The target was a DUF385 domain-containing protein from Actinomycetota, possibly a single domain of it: MAKLIRNGNDLVLSLSFWEKIGALHSSPRTTVASVEKVEFPDELWNSTTLRGVRAPGTGIPYVVLLGTMRGKGYRDFVAIKGREKGVIVTLNSASFARWIFTLKQSRSEVETLLRDTPKG

The starting design was an 89-residue minibinder: HNVSVAEVLDYLLLLLGKYGIDLSDADKMYIARLLKELSQTPNSDRERIERIVRKIVKYFTDEQMEEFKRLFGNSSLALRLIIELHKEQ

Predicted complex (target, then binder):
Amino acid sequence: MAKLIRNGNDLVLSLSFWEKIGALHSSPRTTVASVEKVEFPDELWNSTTLRGVRAPGTGIPYVVLLGTMRGKGYRDFVAIKGREKGVIVTLNSASFARWIFTLKQSRSEVETLLRDTPKG
Amino acid sequence: HNVSVAEVLDYLLLLLGKYGIDLSDADKMYIARLLKELSQTPNSDRERIERIVRKIVKYFTDEQMEEFKRLFGNSSLALRLIIELHKEQ
Repeated sequence: MAKLIRNGNDLVLSLSFWEKIGALHSSPRTTVASVEKVEFPDELWNSTTLRGVRAPGTGIPYVVLLGTMRGKGYRDFVAIKGREKGVIVTLNSASFARWIFTLKQSRSEVETLLRDTPKG
Repeated sequence: HNVSVAEVLDYLLLLLGKYGIDLSDADKMYIARLLKELSQTPNSDRERIERIVRKIVKYFTDEQMEEFKRLFGNSSLALRLIIELHKEQ
């Protein structure tokens, strides 16, 4: 299950071996400064969250979605397992416009990682 | 009607993500090669699809496959093929 990790000013959505294969992508990285907004929806399987066209990757509706979703001028990274609560991280000036993933960590842990205070 | 390779890949990756976390690095790399070969296999090449799937399903126990079957049922040709080929061995 994808896990949010922070190293100083760097933010990583850490993927397991099989998640990287299923997503056809390495663990995405950005800077904490690029984080515009964080949301914690109860449900990720909807057209507002999952927009655009799925690039090659892993997808079974309501079961798993791993990979990239593309629209005009943007792409979102998606790592969803089941119908559990999720996280949507909206990013500025990053390769992905959003990271969309199942919440494995506690909400307070994610909020702490994303504060504007650097961690070493 | 041919089995969808894409759907077979989806279910195999779901199985591996659930049950394949503790496989050795050597086994993971071998399976990754098999998944790449499968991704390049046409839907019409049933014999090659089956040959690859048999090699991958050997890594799952009967208990794991029974749990997987209970979770996802038998709604797709791809899932039924995976379950059938595991049962053979």

The site had two largely nonpolar parts: a helical segment bearing target F17, W18, E19, I21 and G22, and a strand surface that included target T58, G59, I60, V63 and V64. The binder's first helix spanned both, its second helix faced target F17 and W18, and its fourth reached target V63. All structures and effects described here were computed by structure prediction, and none was measured.

## Trial 1: I21E

The binder loop substitution I21E was computed to be strongly unfavorable relative to the starting design. The isoleucine had only grazed target W18, yet with glutamate the binder could not be placed reliably on the target. So slight a contact did not explain so large a loss.

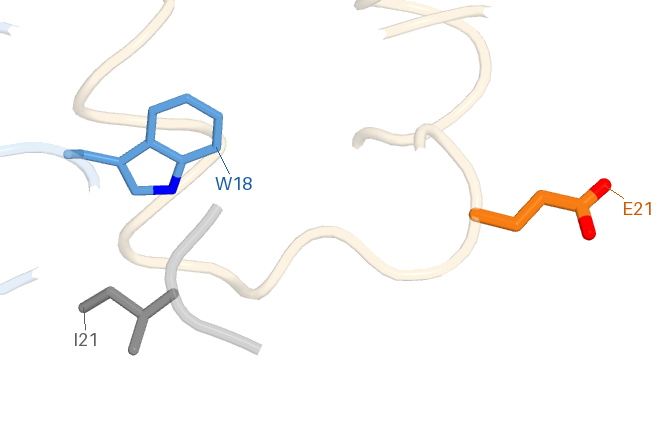
Binder I21E near target W18, overlaid on the earlier pose, with the old side chain gray, the new one orange and the target blue. Only one of the repeated predictions is pictured each time, with dashes for its possible hydrogen bonds; some don't hold up in repeat predictions, and the text doesn't count them.

## Trial 2: Y11M, K28M and M29L

Together, Y11M, K28M and M29L gave a far poorer predicted binder. Binder Y11 had rested against target I60, K28 against target F17 and W18, and M29 against F17. The variant had no dependable binding arrangement, and the loss could not be assigned to any one substitution.

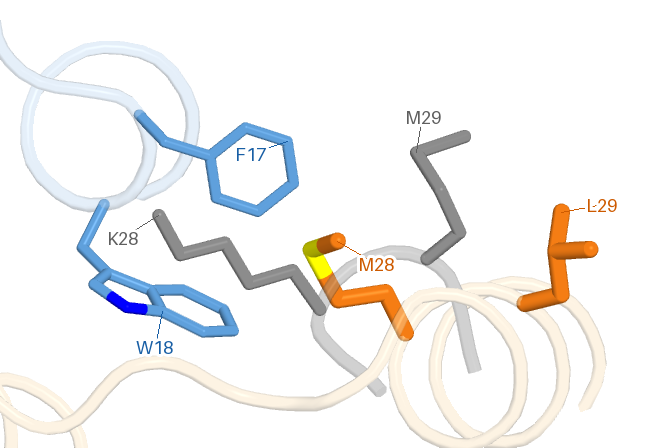
Binder K28M and M29L beside target F17 and W18, overlaid on the earlier pose.

## Trial 3: G17L

G17L was computed to be strongly favorable, and the variant became the running best. Glycine had made only glancing contact with target W18 and K81, whereas leucine lay against target W18 and E19. Binder L13 also exchanged target I21 for W18, and binder L14 lost target V64. Leucine probably filled space left empty beside the indole ring, and may also have steadied the first helix.

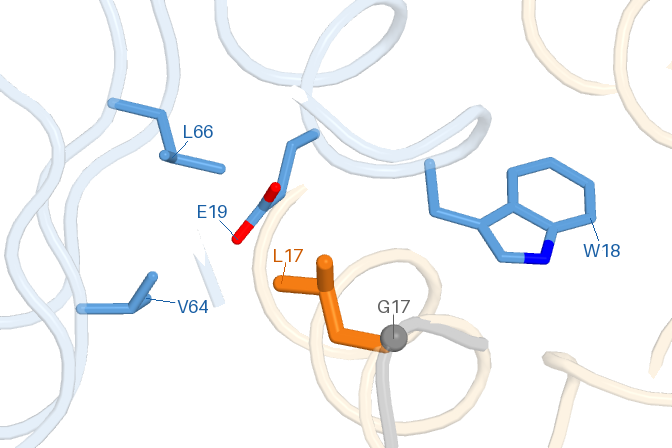
Binder G17L among target W18, E19, V64 and L66.

## Trial 4: L17I

The isomeric substitution L17I produced a much poorer predicted binder than the running best. Isoleucine kept the contact with target W18 but lost that with E19. Because the two side chains are alike in size and hydrophobicity, the likely cause was shape: isoleucine branches closer to the backbone.

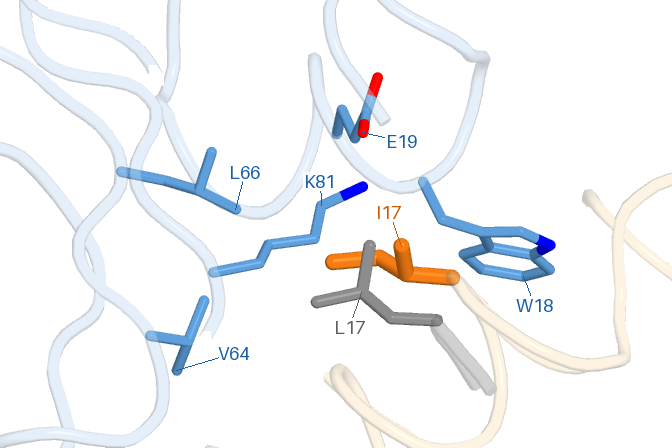
Binder L17I with target W18, E19, V64, L66 and K81.

## Trial 5: A32D

In the second helix, A32D was computed to be highly unfavorable. Alanine had sat against target F17, while aspartate only brushed target F17 and I21. A carboxylate is costly to strip of water, and these nonpolar neighbors presumably offered nothing in return.

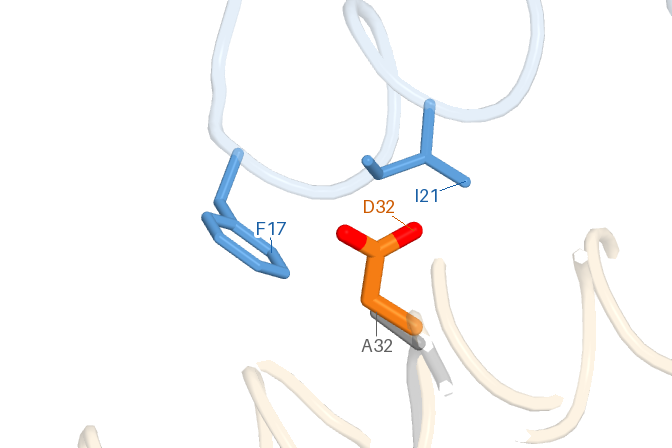
Binder A32D beside target F17 and I21.

## Trial 6: M29I

M29I was computed to be roughly neutral and was not carried forward. Methionine had leaned on target F17, and isoleucine scarcely reached it. Close contact from this position therefore appeared dispensable.

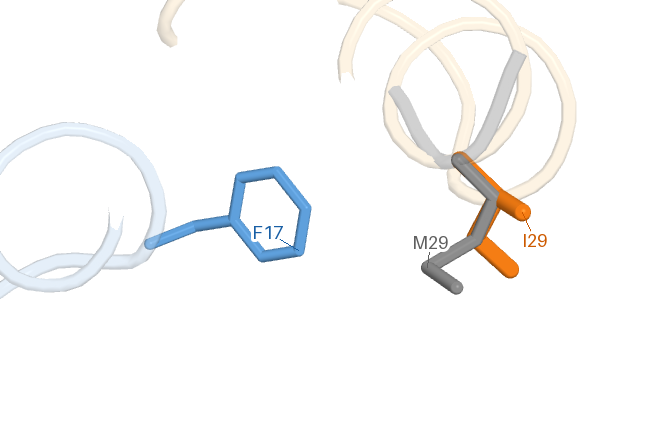
Binder M29I next to target F17.

## Trial 7: L17Q

A far poorer predicted binder resulted from L17Q. Glutamine retained target W18 but not E19. Along the same helix, binder L13 lost target W18 and T58 while regaining target I21, and binder L14 lost target I60. The polar amide seemed a poor replacement for leucine's hydrocarbon tip, with effects that spread to its neighbors.

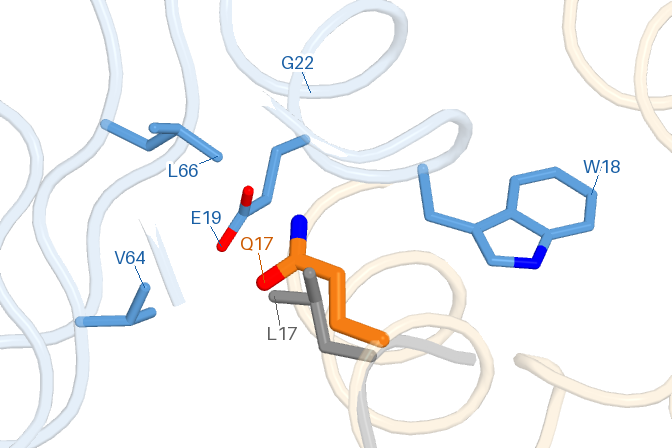
Binder L17Q among target W18, E19, G22, V64 and L66.

## Trial 8: D10E

D10E was computed to be strongly unfavorable. Both acids lay against target T58 and I60, and binder L14 even recovered target V64, so the contacts did not account for the result. With the charge unchanged, the added length may have been hard to accommodate against the strand.

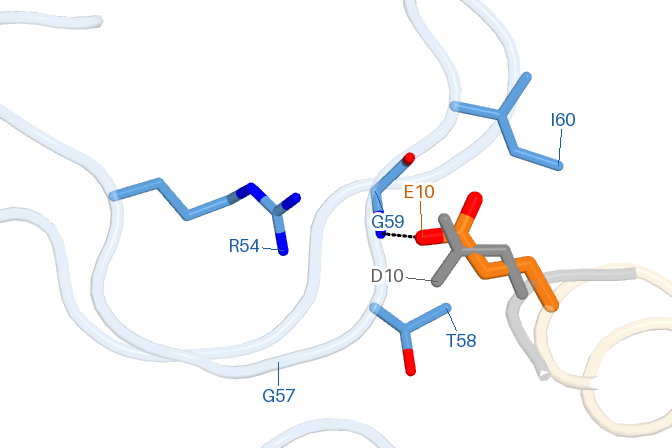
Binder D10E with target R54, G57, T58, G59 and I60.

## Trial 9: D10Y, G20F and F72M

Combining D10Y, G20F and F72M made a much poorer predicted binder. Previously, binder D10 had met target T58 and I60, G20 had formed a backbone hydrogen bond to target W18, and F72 had touched target V63. The variant's placement was too uncertain for its contacts to be read. Crowding by the new rings was plausible, but the substitutions were not tested separately.

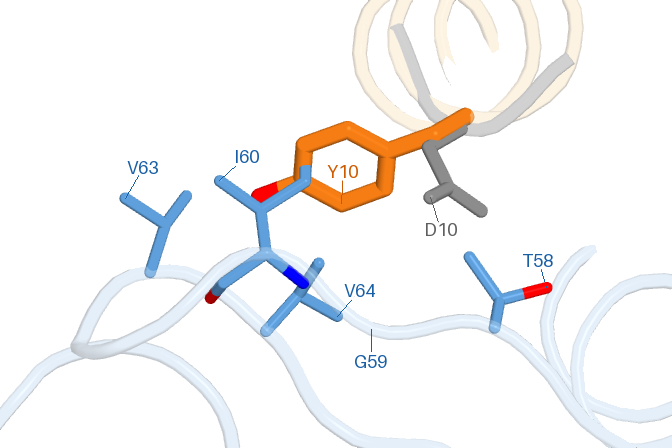
Binder D10Y near target T58, G59, I60, V63 and V64, overlaid on the earlier pose.

## Trial 10: L14Y

With L14Y the design was a better predicted binder, and it became the running best. Leucine had contacted target I60 and V63. Tyrosine kept V63, while binder F72 took up contact with I60. The gain may have come from a better joint fit of the two aromatic rings over this nonpolar patch.

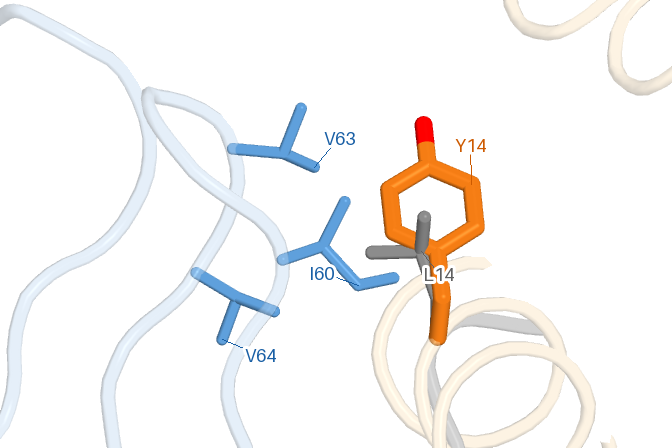
Binder L14Y beside target I60, V63 and V64.

## Trial 11: I21Q, L35D and F72M

The set I21Q, L35D and F72M was computed to be highly unfavorable. Binder I21 had lightly touched target W18, binder L35 had skirted target W18 and I21, and binder F72 had covered target I60 and V63. No reliable complex emerged for the variant. A charge near nonpolar residues or the loss of the phenyl ring could have contributed, though neither was isolated.

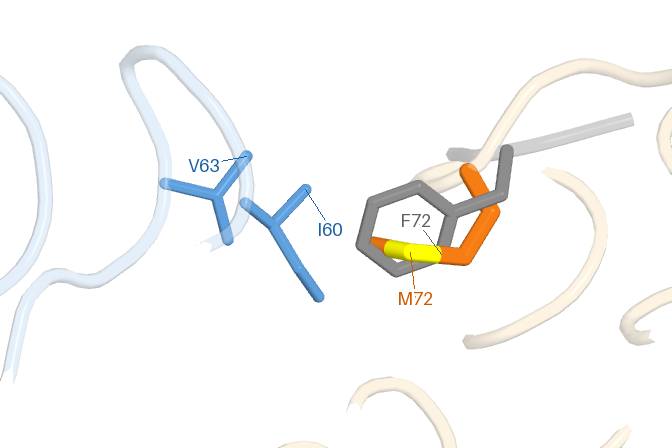
Binder F72M near target I60 and V63, overlaid on the earlier pose.

## Trial 12: D10N, Y11R and G20A

The variant carrying D10N, Y11R and G20A was a far poorer predicted binder. Binder N10 kept target T58 and I60 and added a hydrogen bond to the backbone of target G59. R11 still met target I60, and A20 preserved the backbone hydrogen bond to target W18 while also pressing against that residue. These retained and added contacts left the loss unexplained, a reminder that more contact need not mean a better fit.

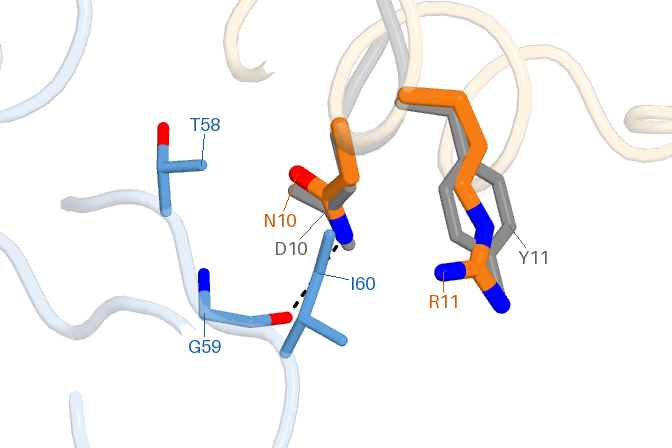
Binder D10N and Y11R with target T58, G59 and I60.

## Trial 13: L13I, I21E and P42S

L13I, I21E and P42S were together computed to be favorable, and all three entered the running best. Binder L13 had contacted target W18, G22 and T58, of which isoleucine kept only T58. Binder E21 grazed target S16 as well as W18, and position 42 made no lasting contact before or after.

The contacts did not explain the gain, and no single substitution could be credited. I21E alone had been strongly unfavorable in the predictions for the starting design, so its effect apparently depended on, or was offset by, the rest of the sequence.

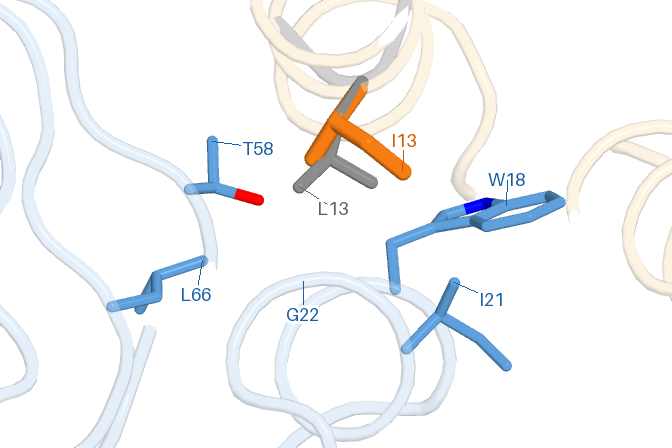
Binder L13I among target W18, I21, G22, T58 and L66.

## Trial 14: K28F

K28F yielded a much poorer predicted binder. Lysine had lain along target F17 and W18, and with phenylalanine the binding geometry became uncertain. A flexible chain ending in a positive charge can suit aromatic faces, and a rigid ring may not have fitted the same space.

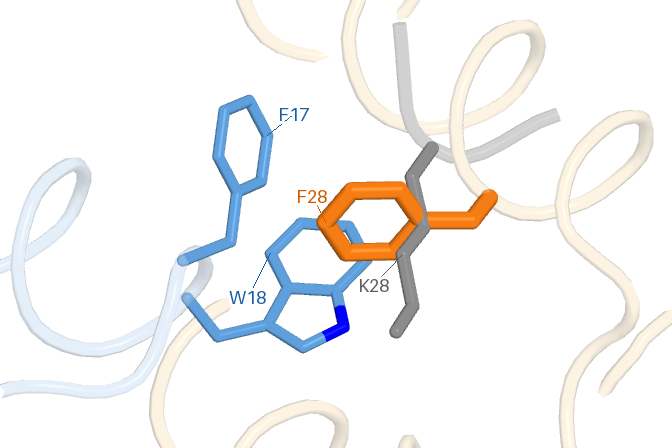
Binder K28F beside target F17 and W18.

## Trial 15: L17F

The computed effect of L17F was strongly unfavorable. In the running best, leucine contacted target W18, E19 and L66. Phenylalanine kept E19 but traded W18 and L66 for target M1, V64 and K81, suggesting that the larger side chain had to settle outside the space leucine occupied.

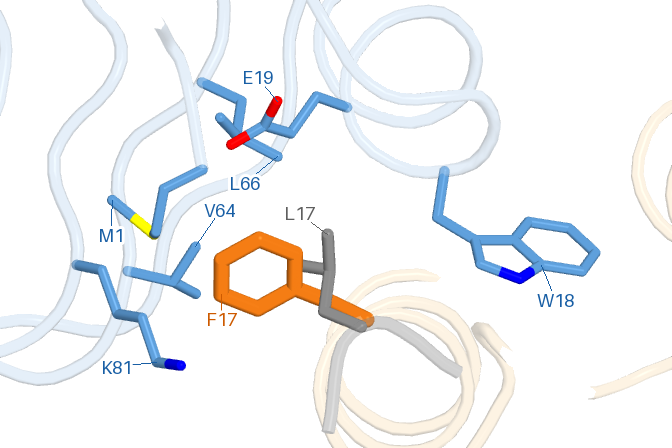
Binder L17F with target M1, W18, E19, V64, L66 and K81.

## Trial 16: L17A

Shortening the same side chain with L17A gave a far poorer predicted binder. Alanine lost target E19 and L66 and hardly reached W18. Since alanine favors helices, the result implied that leucine's value lay mainly in filling space at the interface.

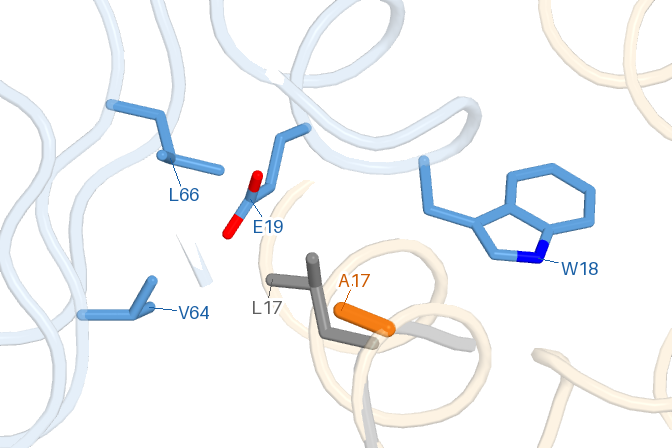
Binder L17A among target W18, E19, V64 and L66.

## The resulting design

The best design overall came from trial 13 and differed from the start by L13I, L14Y, G17L, I21E and P42S. It was a far better predicted binder than the starting design, with a confidently modelled interface.

Its sequence was: HNVSVAEVLDYLIYLLLKYGEDLSDADKMYIARLLKELSQTSNSDRERIERIVRKIVKYFTDEQMEEFKRLFGNSSLALRLIIELHKEQ

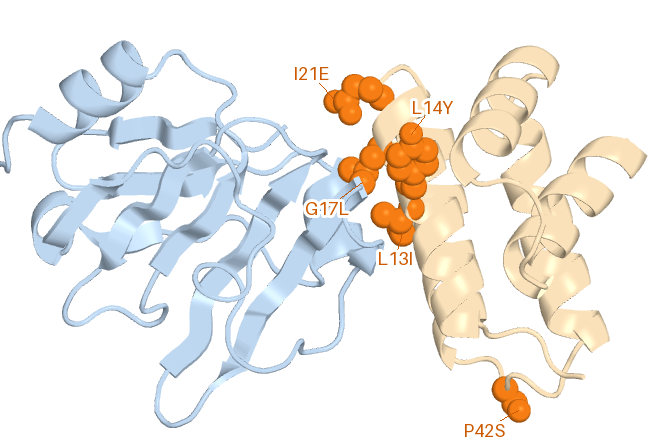
The final complex, with the target pale blue, the binder pale orange and the side chains that differ from the start as orange spheres.

## What the predictions favored

At the target's helical segment, the predictions favored close packing around F17 and W18. The clearest preference was for leucine at binder position 17, bridging target W18, E19 and L66; glycine, alanine, isoleucine, glutamine and phenylalanine all fared much worse. Binder L16, I31 and K28 also flanked W18, and G20 supplied a backbone hydrogen bond. Against target F17, lysine was preferred to phenylalanine at binder position 28 and alanine to aspartate at 32, while 29 accepted methionine or isoleucine.

On the target's strands, the favored arrangement had the short acid of binder D10 hydrogen-bonded to the backbone of target G59, and binder I13 against target T58. The aromatic binder residues Y11, Y14 and F72 covered target I60 and V63, although among these only Y14 was tested alone.

The changes to avoid, by these predictions, were a different size, branching or polarity at binder position 17, a longer acid at 10, a phenyl ring at 28 and a negative charge at 32.